Binder design against a Nocardia cold shock domain protein

The target is a cold shock domain-containing protein from Nocardia, a member of a family known for binding single-stranded nucleic acids.

Target sequence: MQGTVKWFDEVKEFGFIAAADGSADLLIEGRDLPEEIRPMLAEGCQVDFEVVVTAKGPTARQVLPVGMRPPAAQPPNADAAAETRARCA

The starting design is an 88-residue helical minibinder: SAEFVRDLREILRDSEGARELVEALRRRARKLPSAANKLGSLVGMILEALENGDREEAVEIIVAFAKMPDKEVARIVREVVAEVKRRR

Computed backbone of the complex, before any changes:
Amino acid sequence: MQGTVKWFDEVKEFGFIAAADGSADLLIEGRDLPEEIRPMLAEGCQVDFEVVVTAKGPTARQVLPVGMRPPAAQPPNADAAAETRARCA
Amino acid sequence: SAEFVRDLREILRDSEGARELVEALRRRARKLPSAANKLGSLVGMILEALENGDREEAVEIIVAFAKMPDKEVARIVREVVAEVKRRR
């Protein structure tokens, strides 16, 4: 699923995504994010994610900026990562 | 604010205050569909922190919600804290 980061508080390590389908906003928690992804989650950043319903309601998991294609054993492509960072920053 | 944090610490000092806070947040969520999802997330995060015995984490989460960019939710959180304090 795709959506757009509304905001993410790096100190408190949570925030919300507006889903592209217009459904309710989804919680992101920092503990579910790779360290290198956290600084990329600025307001307006487009992301891919999975929805998991938890005791905290709908939450976003496996959040990645759109354009990143991380194979499990491979680092992000330098050109794709640079392009994604520019769009999100 | 220091007053807001002090009030939160007094409310969360015992389980009855925590229960009153959670119930007041749930009442607001039922009445306001536009805020319901975020208020439900707040309740879940508070309860998780308290189950872990981390009252200060619960305080910090509530403060963060009271300052969030969604001004409707932030205002509701501040109103609920004031309401619960008045009842004590």

The site centres on the target's strands, where Trp7, Phe14, Phe16 and Leu27 form an exposed hydrophobic patch. Around it lie the target's charged Lys6, Lys12, Asp25, Glu29 and Arg31, and its loop from Ala55 to Pro58. The binder meets this surface with helices 3 and 4 and the loop that follows them. Every structure and binding effect described here is computed, not measured. Each mutant is made from the running best and compared with it.

Gly44Asn, in binder helix 3, is predicted to destabilize the complex. The glycine only grazes target Ala55 and Lys56, and with asparagine the binder cannot be placed reliably. There may be little room for a side chain so near that loop. The starting design remains the running best.

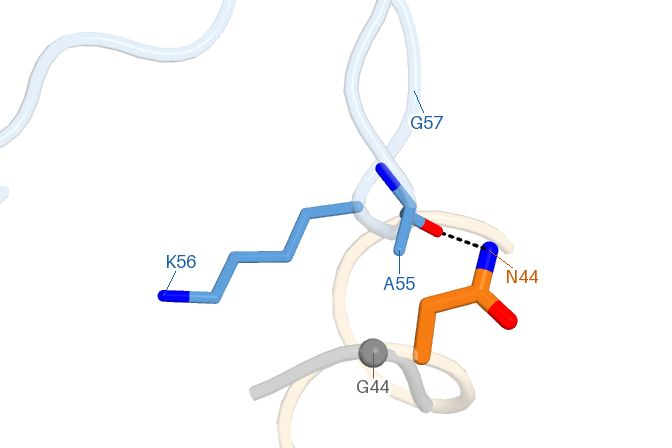
Gly44Asn, with the old residue in gray, the new one in orange, and target Ala55, Lys56 and Gly57 in blue. Throughout, dashed lines are the polar contacts of just the one model drawn; the text counts only contacts that most of the models share.

Ser41Ala, also in helix 3, is predicted to stabilize the complex and becomes the running best. Serine rests against target Phe16 and hydrogen bonds to the backbone of target Lys56. Alanine gives up that bond but touches both Phe16 and Leu27 of the target, suggesting that a methyl group suits this hydrophobic spot better than a hydroxyl.

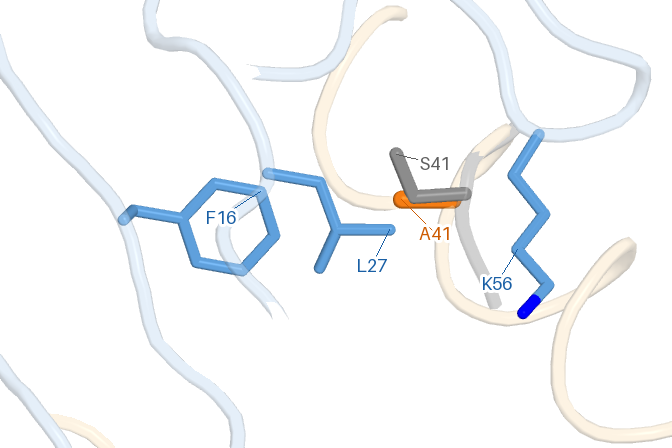
Ser41Ala beside target Phe16, Leu27 and Lys56.

The mutant Glu48Asp/Ile61Glu is predicted to bind more weakly and is dropped. On helix 3, Asp48 keeps the salt bridges to target Arg31 and Lys56. On helix 4, Glu61 loses the contact that isoleucine makes with target Phe14. Putting a charge beside an aromatic patch is the likelier cost, though neither edit is tested alone.

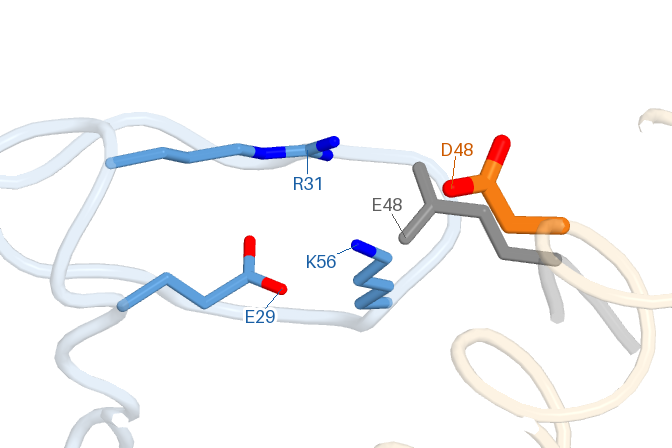
Glu48Asp with target Glu29, Arg31 and Lys56.

With Ala41Phe/Met68Leu, the design is predicted to bind much more weakly. In the running best, Ala41 sits against target Phe16 and Leu27, while Met68, in the loop after helix 4, covers target Trp7 and Phe16. The mutant has no dependable placement. A ring at position 41 may be too bulky, but the leucine could also contribute.

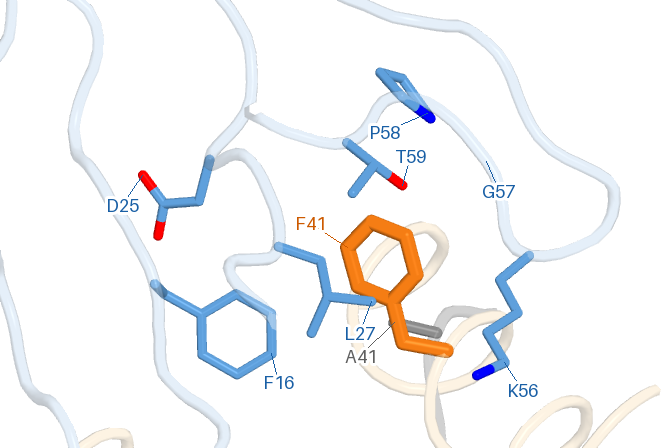
Ala41Phe among target residues including Phe16, Leu27 and Pro58.

Lys38Asn, in helix 3, leaves predicted binding about the same and is not kept. Asparagine still touches target Phe16 and replaces a salt bridge to target Asp25 with a hydrogen bond. A positive charge near target Lys6 disappears, and binder Asp70 now pairs with that lysine while nearing the like-charged target Asp25. These gains and losses plausibly cancel.

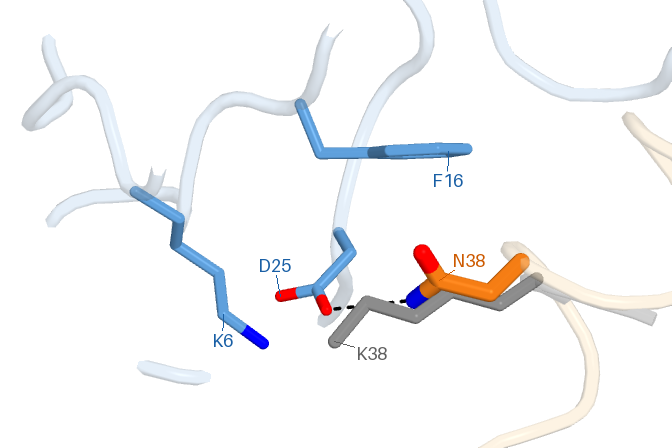
Lys38Asn with target Lys6, Phe16 and Asp25.

Ala41Ile/Glu57Thr/Glu60Asp/Pro69Ser is predicted to destabilize the complex greatly. Besides enlarging position 41, it alters the helix 4 glutamates that pair with target Lys12 and the loop proline that lies on target Trp7. No trustworthy arrangement emerges, so crowding at 41 is just one possible cause.

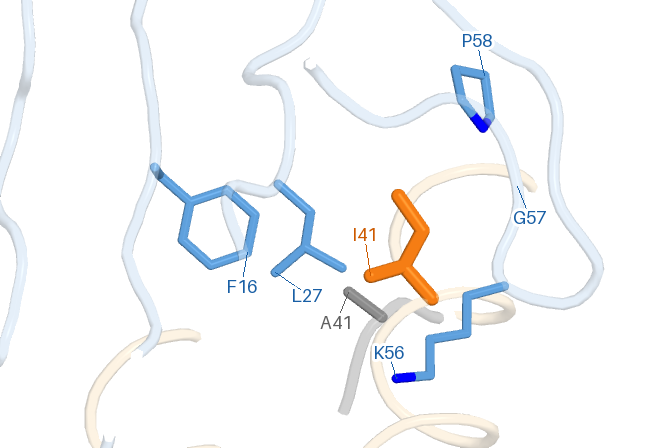
Ala41Ile near target Phe16, Leu27 and Lys56.

Asn37Trp/Glu57Tyr is predicted to bind far more weakly. Before the edits, Asn37 on helix 3 fits against target Ala24 and Pro58 and hydrogen bonds to the backbone of target Asp25, and Glu57 pairs with target Lys12. Afterwards the binder's position is uncertain. Tryptophan may overfill its space, although its effect cannot be separated from that of the tyrosine.

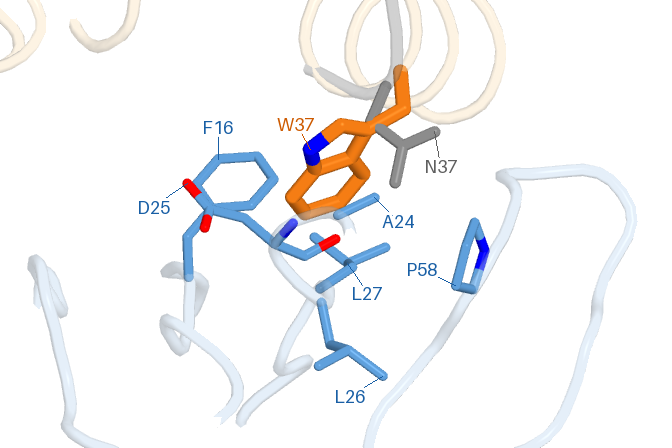
Asn37Trp near target Ala24, Asp25 and Pro58.

Glu60Arg, on helix 4, is predicted to destabilize the complex. Arginine still lies along target Lys12 but cannot form glutamate's salt bridge, and binder Glu57 loses its bridge to that lysine too. Binder Ala64 gains contact with the lysine, apparently too little to offset placing one positive charge beside another.

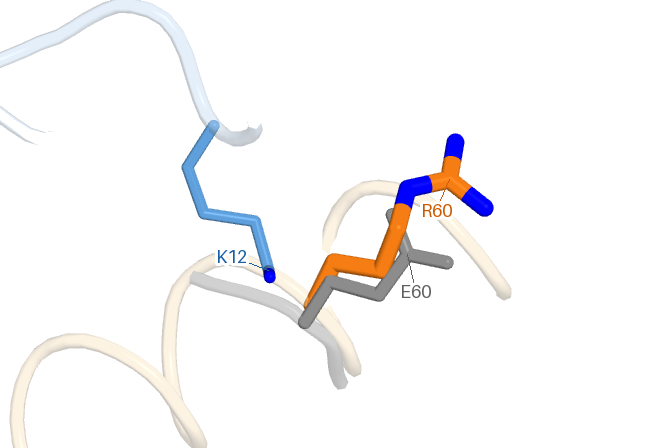
Glu60Arg beside target Lys12.

For Ala41Trp, the prediction is much weaker binding. Alanine's fit against target Phe16 and Leu27 gives way to a complex that cannot be modelled with confidence. This single edit isolates position 41 and supports the inference that large side chains there hold the helix off the target. The running best still carries only Ser41Ala.

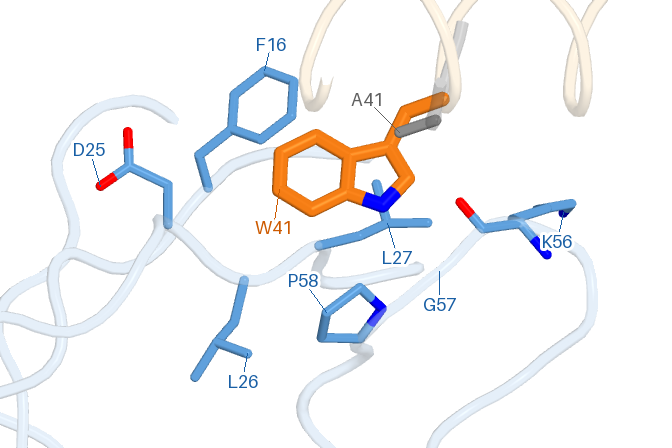
Ala41Trp among target residues including Phe16, Leu27 and Lys56.

Lys31Glu/Asn37Ser/Lys38Asn/Lys67Arg is predicted to bind more tightly, and all four edits join the running best. Ser37 keeps the hydrogen bond to the backbone of target Asp25 but no longer touches target Ala24 or Pro58. Asn38 makes the same exchanges as before, including the pairing of binder Asp70 with target Lys6. Binder positions 31 (helix 2) and 67 (helix 4) make no lasting target contact in either form. Since Lys38Asn alone is about neutral, the gain presumably needs at least one other edit, but the contacts do not show which.

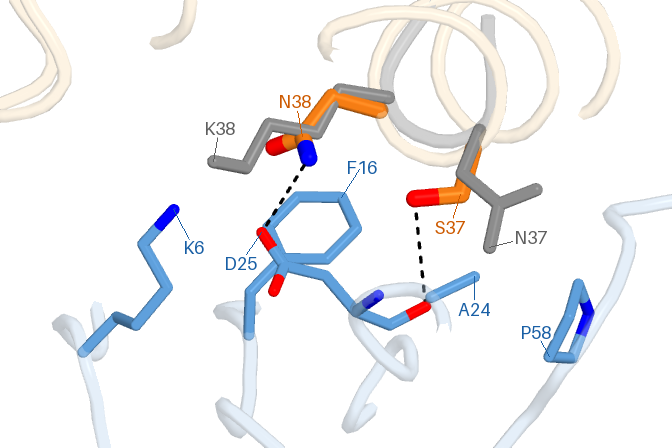
Lys38Asn and Asn37Ser with target Lys6, Phe16, Ala24, Asp25 and Pro58.

Ala82Glu, in helix 5, is predicted to leave the complex about as stable as before and is not adopted. Neither side chain engages the target, which fits the lack of effect.

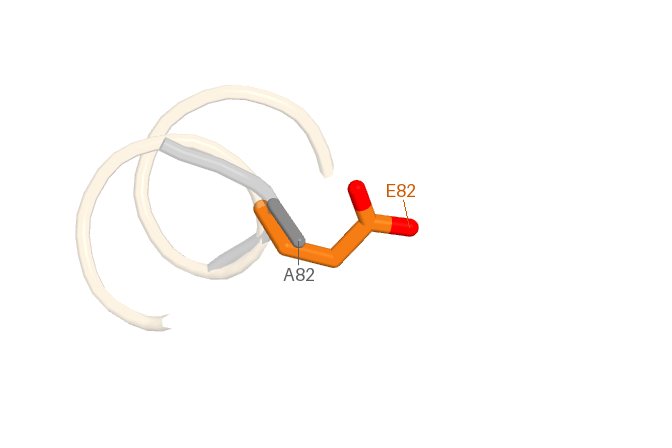
Ala82Glu, with no target residue near enough to draw.

Phe65Val, in helix 4, is predicted to stabilize the complex and is carried forward. Phenylalanine touches target Phe14 and Phe16, whereas valine reaches only the former. Other binder residues gain contacts, however: Met45 with target Leu27, Ala64 with target Trp7, and Asp70 with target Lys6. The smaller hydrophobic side chain seems to let its neighbours settle closer, so an edit is best judged across the whole interface.

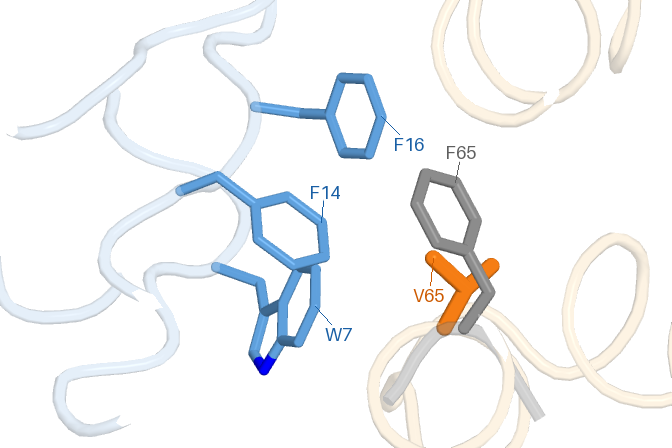
Phe65Val facing target Trp7, Phe14 and Phe16.

Asn38Asp is predicted to destabilize the complex severely. Asparagine touches target Phe16 and hydrogen bonds to target Asp25, while the aspartate mutant finds no reliable placement. The two side chains are nearly the same size, which points to repulsion from target Asp25 as the likely cause.

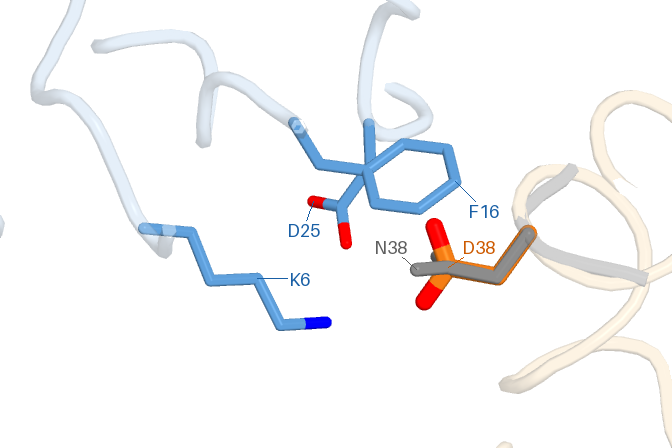
Asn38Asp laid onto the earlier design's pose, with target Lys6, Phe16 and Asp25.

The Leu12Phe/Gly40Ile mutant is predicted to bind more tightly and becomes the running best. On helix 3, Gly40 only brushes target Lys56, whereas isoleucine rests against it, plausibly using the lysine's hydrocarbon stem. Binder position 12, in helix 1, stays off the interface. The new contact is the simpler explanation, but an effect of Phe12 on the binder's own fold is not excluded.

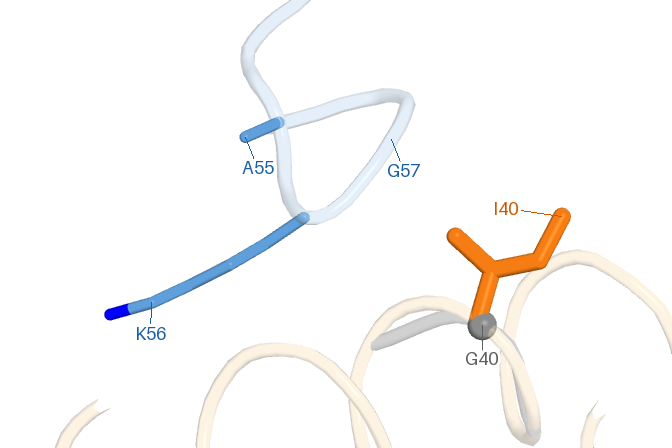
Gly40Ile beside target Ala55, Lys56 and Gly57.

Glu60Met makes little difference to predicted binding, so glutamate stays. Methionine loses the salt bridge to target Lys12 but still lies against it. Read alongside Glu60Arg, this suggests that the bridge is dispensable, perhaps because binder Glu57 supplies another, and that a positive charge is what does harm.

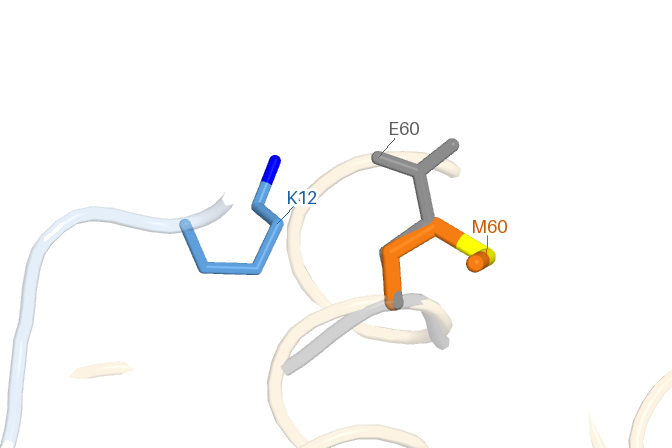
Glu60Met beside target Lys12.

Ile40Val/Gly44Ala/Met45Val/Ala64Gln is predicted to bind far more weakly. In the running best, Ile40 rests on target Lys56 and Gly44 skims it, Met45 spans target Phe14, Leu27 and Lys56, and Ala64 meets target Trp7 and Phe14. The mutant's placement is unresolved. It shortens two contacting side chains and enlarges two small residues, so lost packing and crowding are both possible.

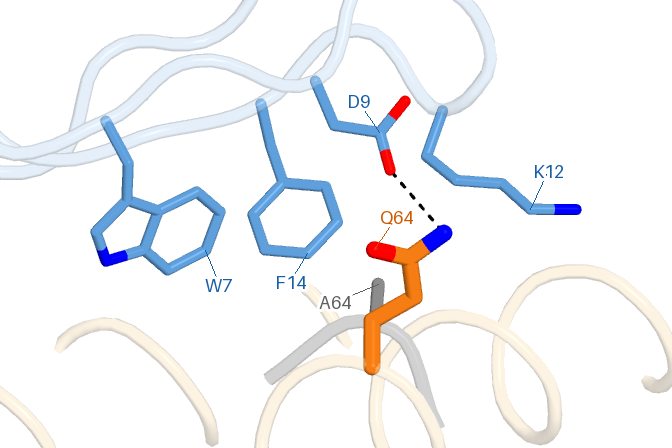
Ala64Gln with target Trp7, Asp9, Lys12 and Phe14.

Ser37Arg is predicted to destabilize the complex strongly. Arginine keeps serine's bond to the backbone of target Asp25, adds bonds to the backbone of target Lys56 and Pro58, and touches target Ala24, Gly57 and Pro58. Yet binder Asn38 loses its hydrogen bond to target Asp25, and binder Asp70 its packing against target Lys6. The long side chain may displace its neighbours, though the contacts alone do not explain so large a loss.

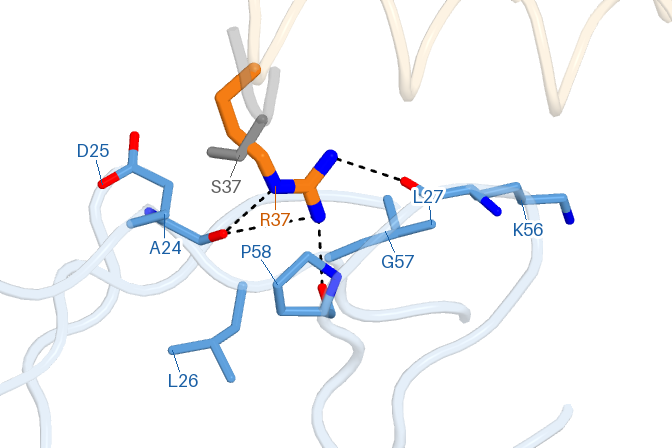
Ser37Arg near target Ala24, Asp25, Lys56 and Pro58.

The overall best design carries Leu12Phe/Lys31Glu/Asn37Ser/Lys38Asn/Gly40Ile/Ser41Ala/Phe65Val/Lys67Arg. It is predicted to bind far more tightly than the starting design, and its interface is modelled with confidence.

Final sequence: SAEFVRDLREIFRDSEGARELVEALRRRARELPSAASNLIALVGMILEALENGDREEAVEIIVAVARMPDKEVARIVREVVAEVKRRR

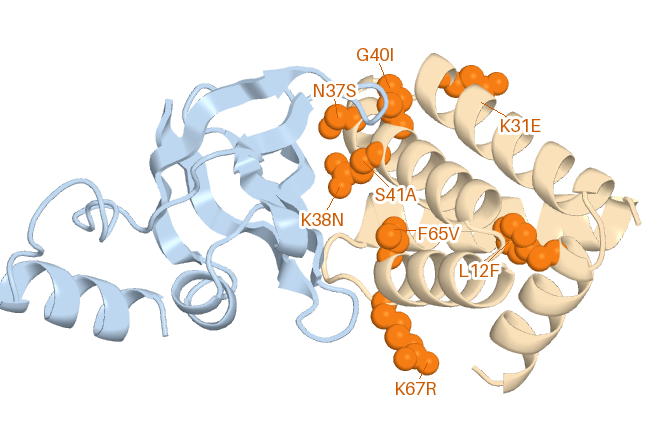
The final complex, with the target in pale blue, the binder in pale orange, and side chains that differ from the start as orange spheres.

The predictions favor a binder that covers the target's Trp7, Phe14, Phe16 and Leu27 with nonpolar side chains of modest bulk: Ala41 and Met45 on helix 3, Ile61, Ala64 and Val65 on helix 4, and Met68 and Pro69 in the loop. The clearest evidence is for alanine over serine or tryptophan at 41, and valine over phenylalanine at 65. Beside target Lys56, they favor keeping binder Gly44 and, less certainly, placing isoleucine at 40.

At the rim, the favored design has small, neutral polar residues at 37 and 38 that hydrogen bond to target Asp25. Its acidic residues meet the target's basic ones: Glu48 with target Arg31 and Lys56, Glu57 and Glu60 with target Lys12, and Asp70 with target Lys6, although methionine serves about as well at 60. The predictions argue against bulk at binder positions 37 and 41, negative charge at 38 and probably 61, and positive charge at 60.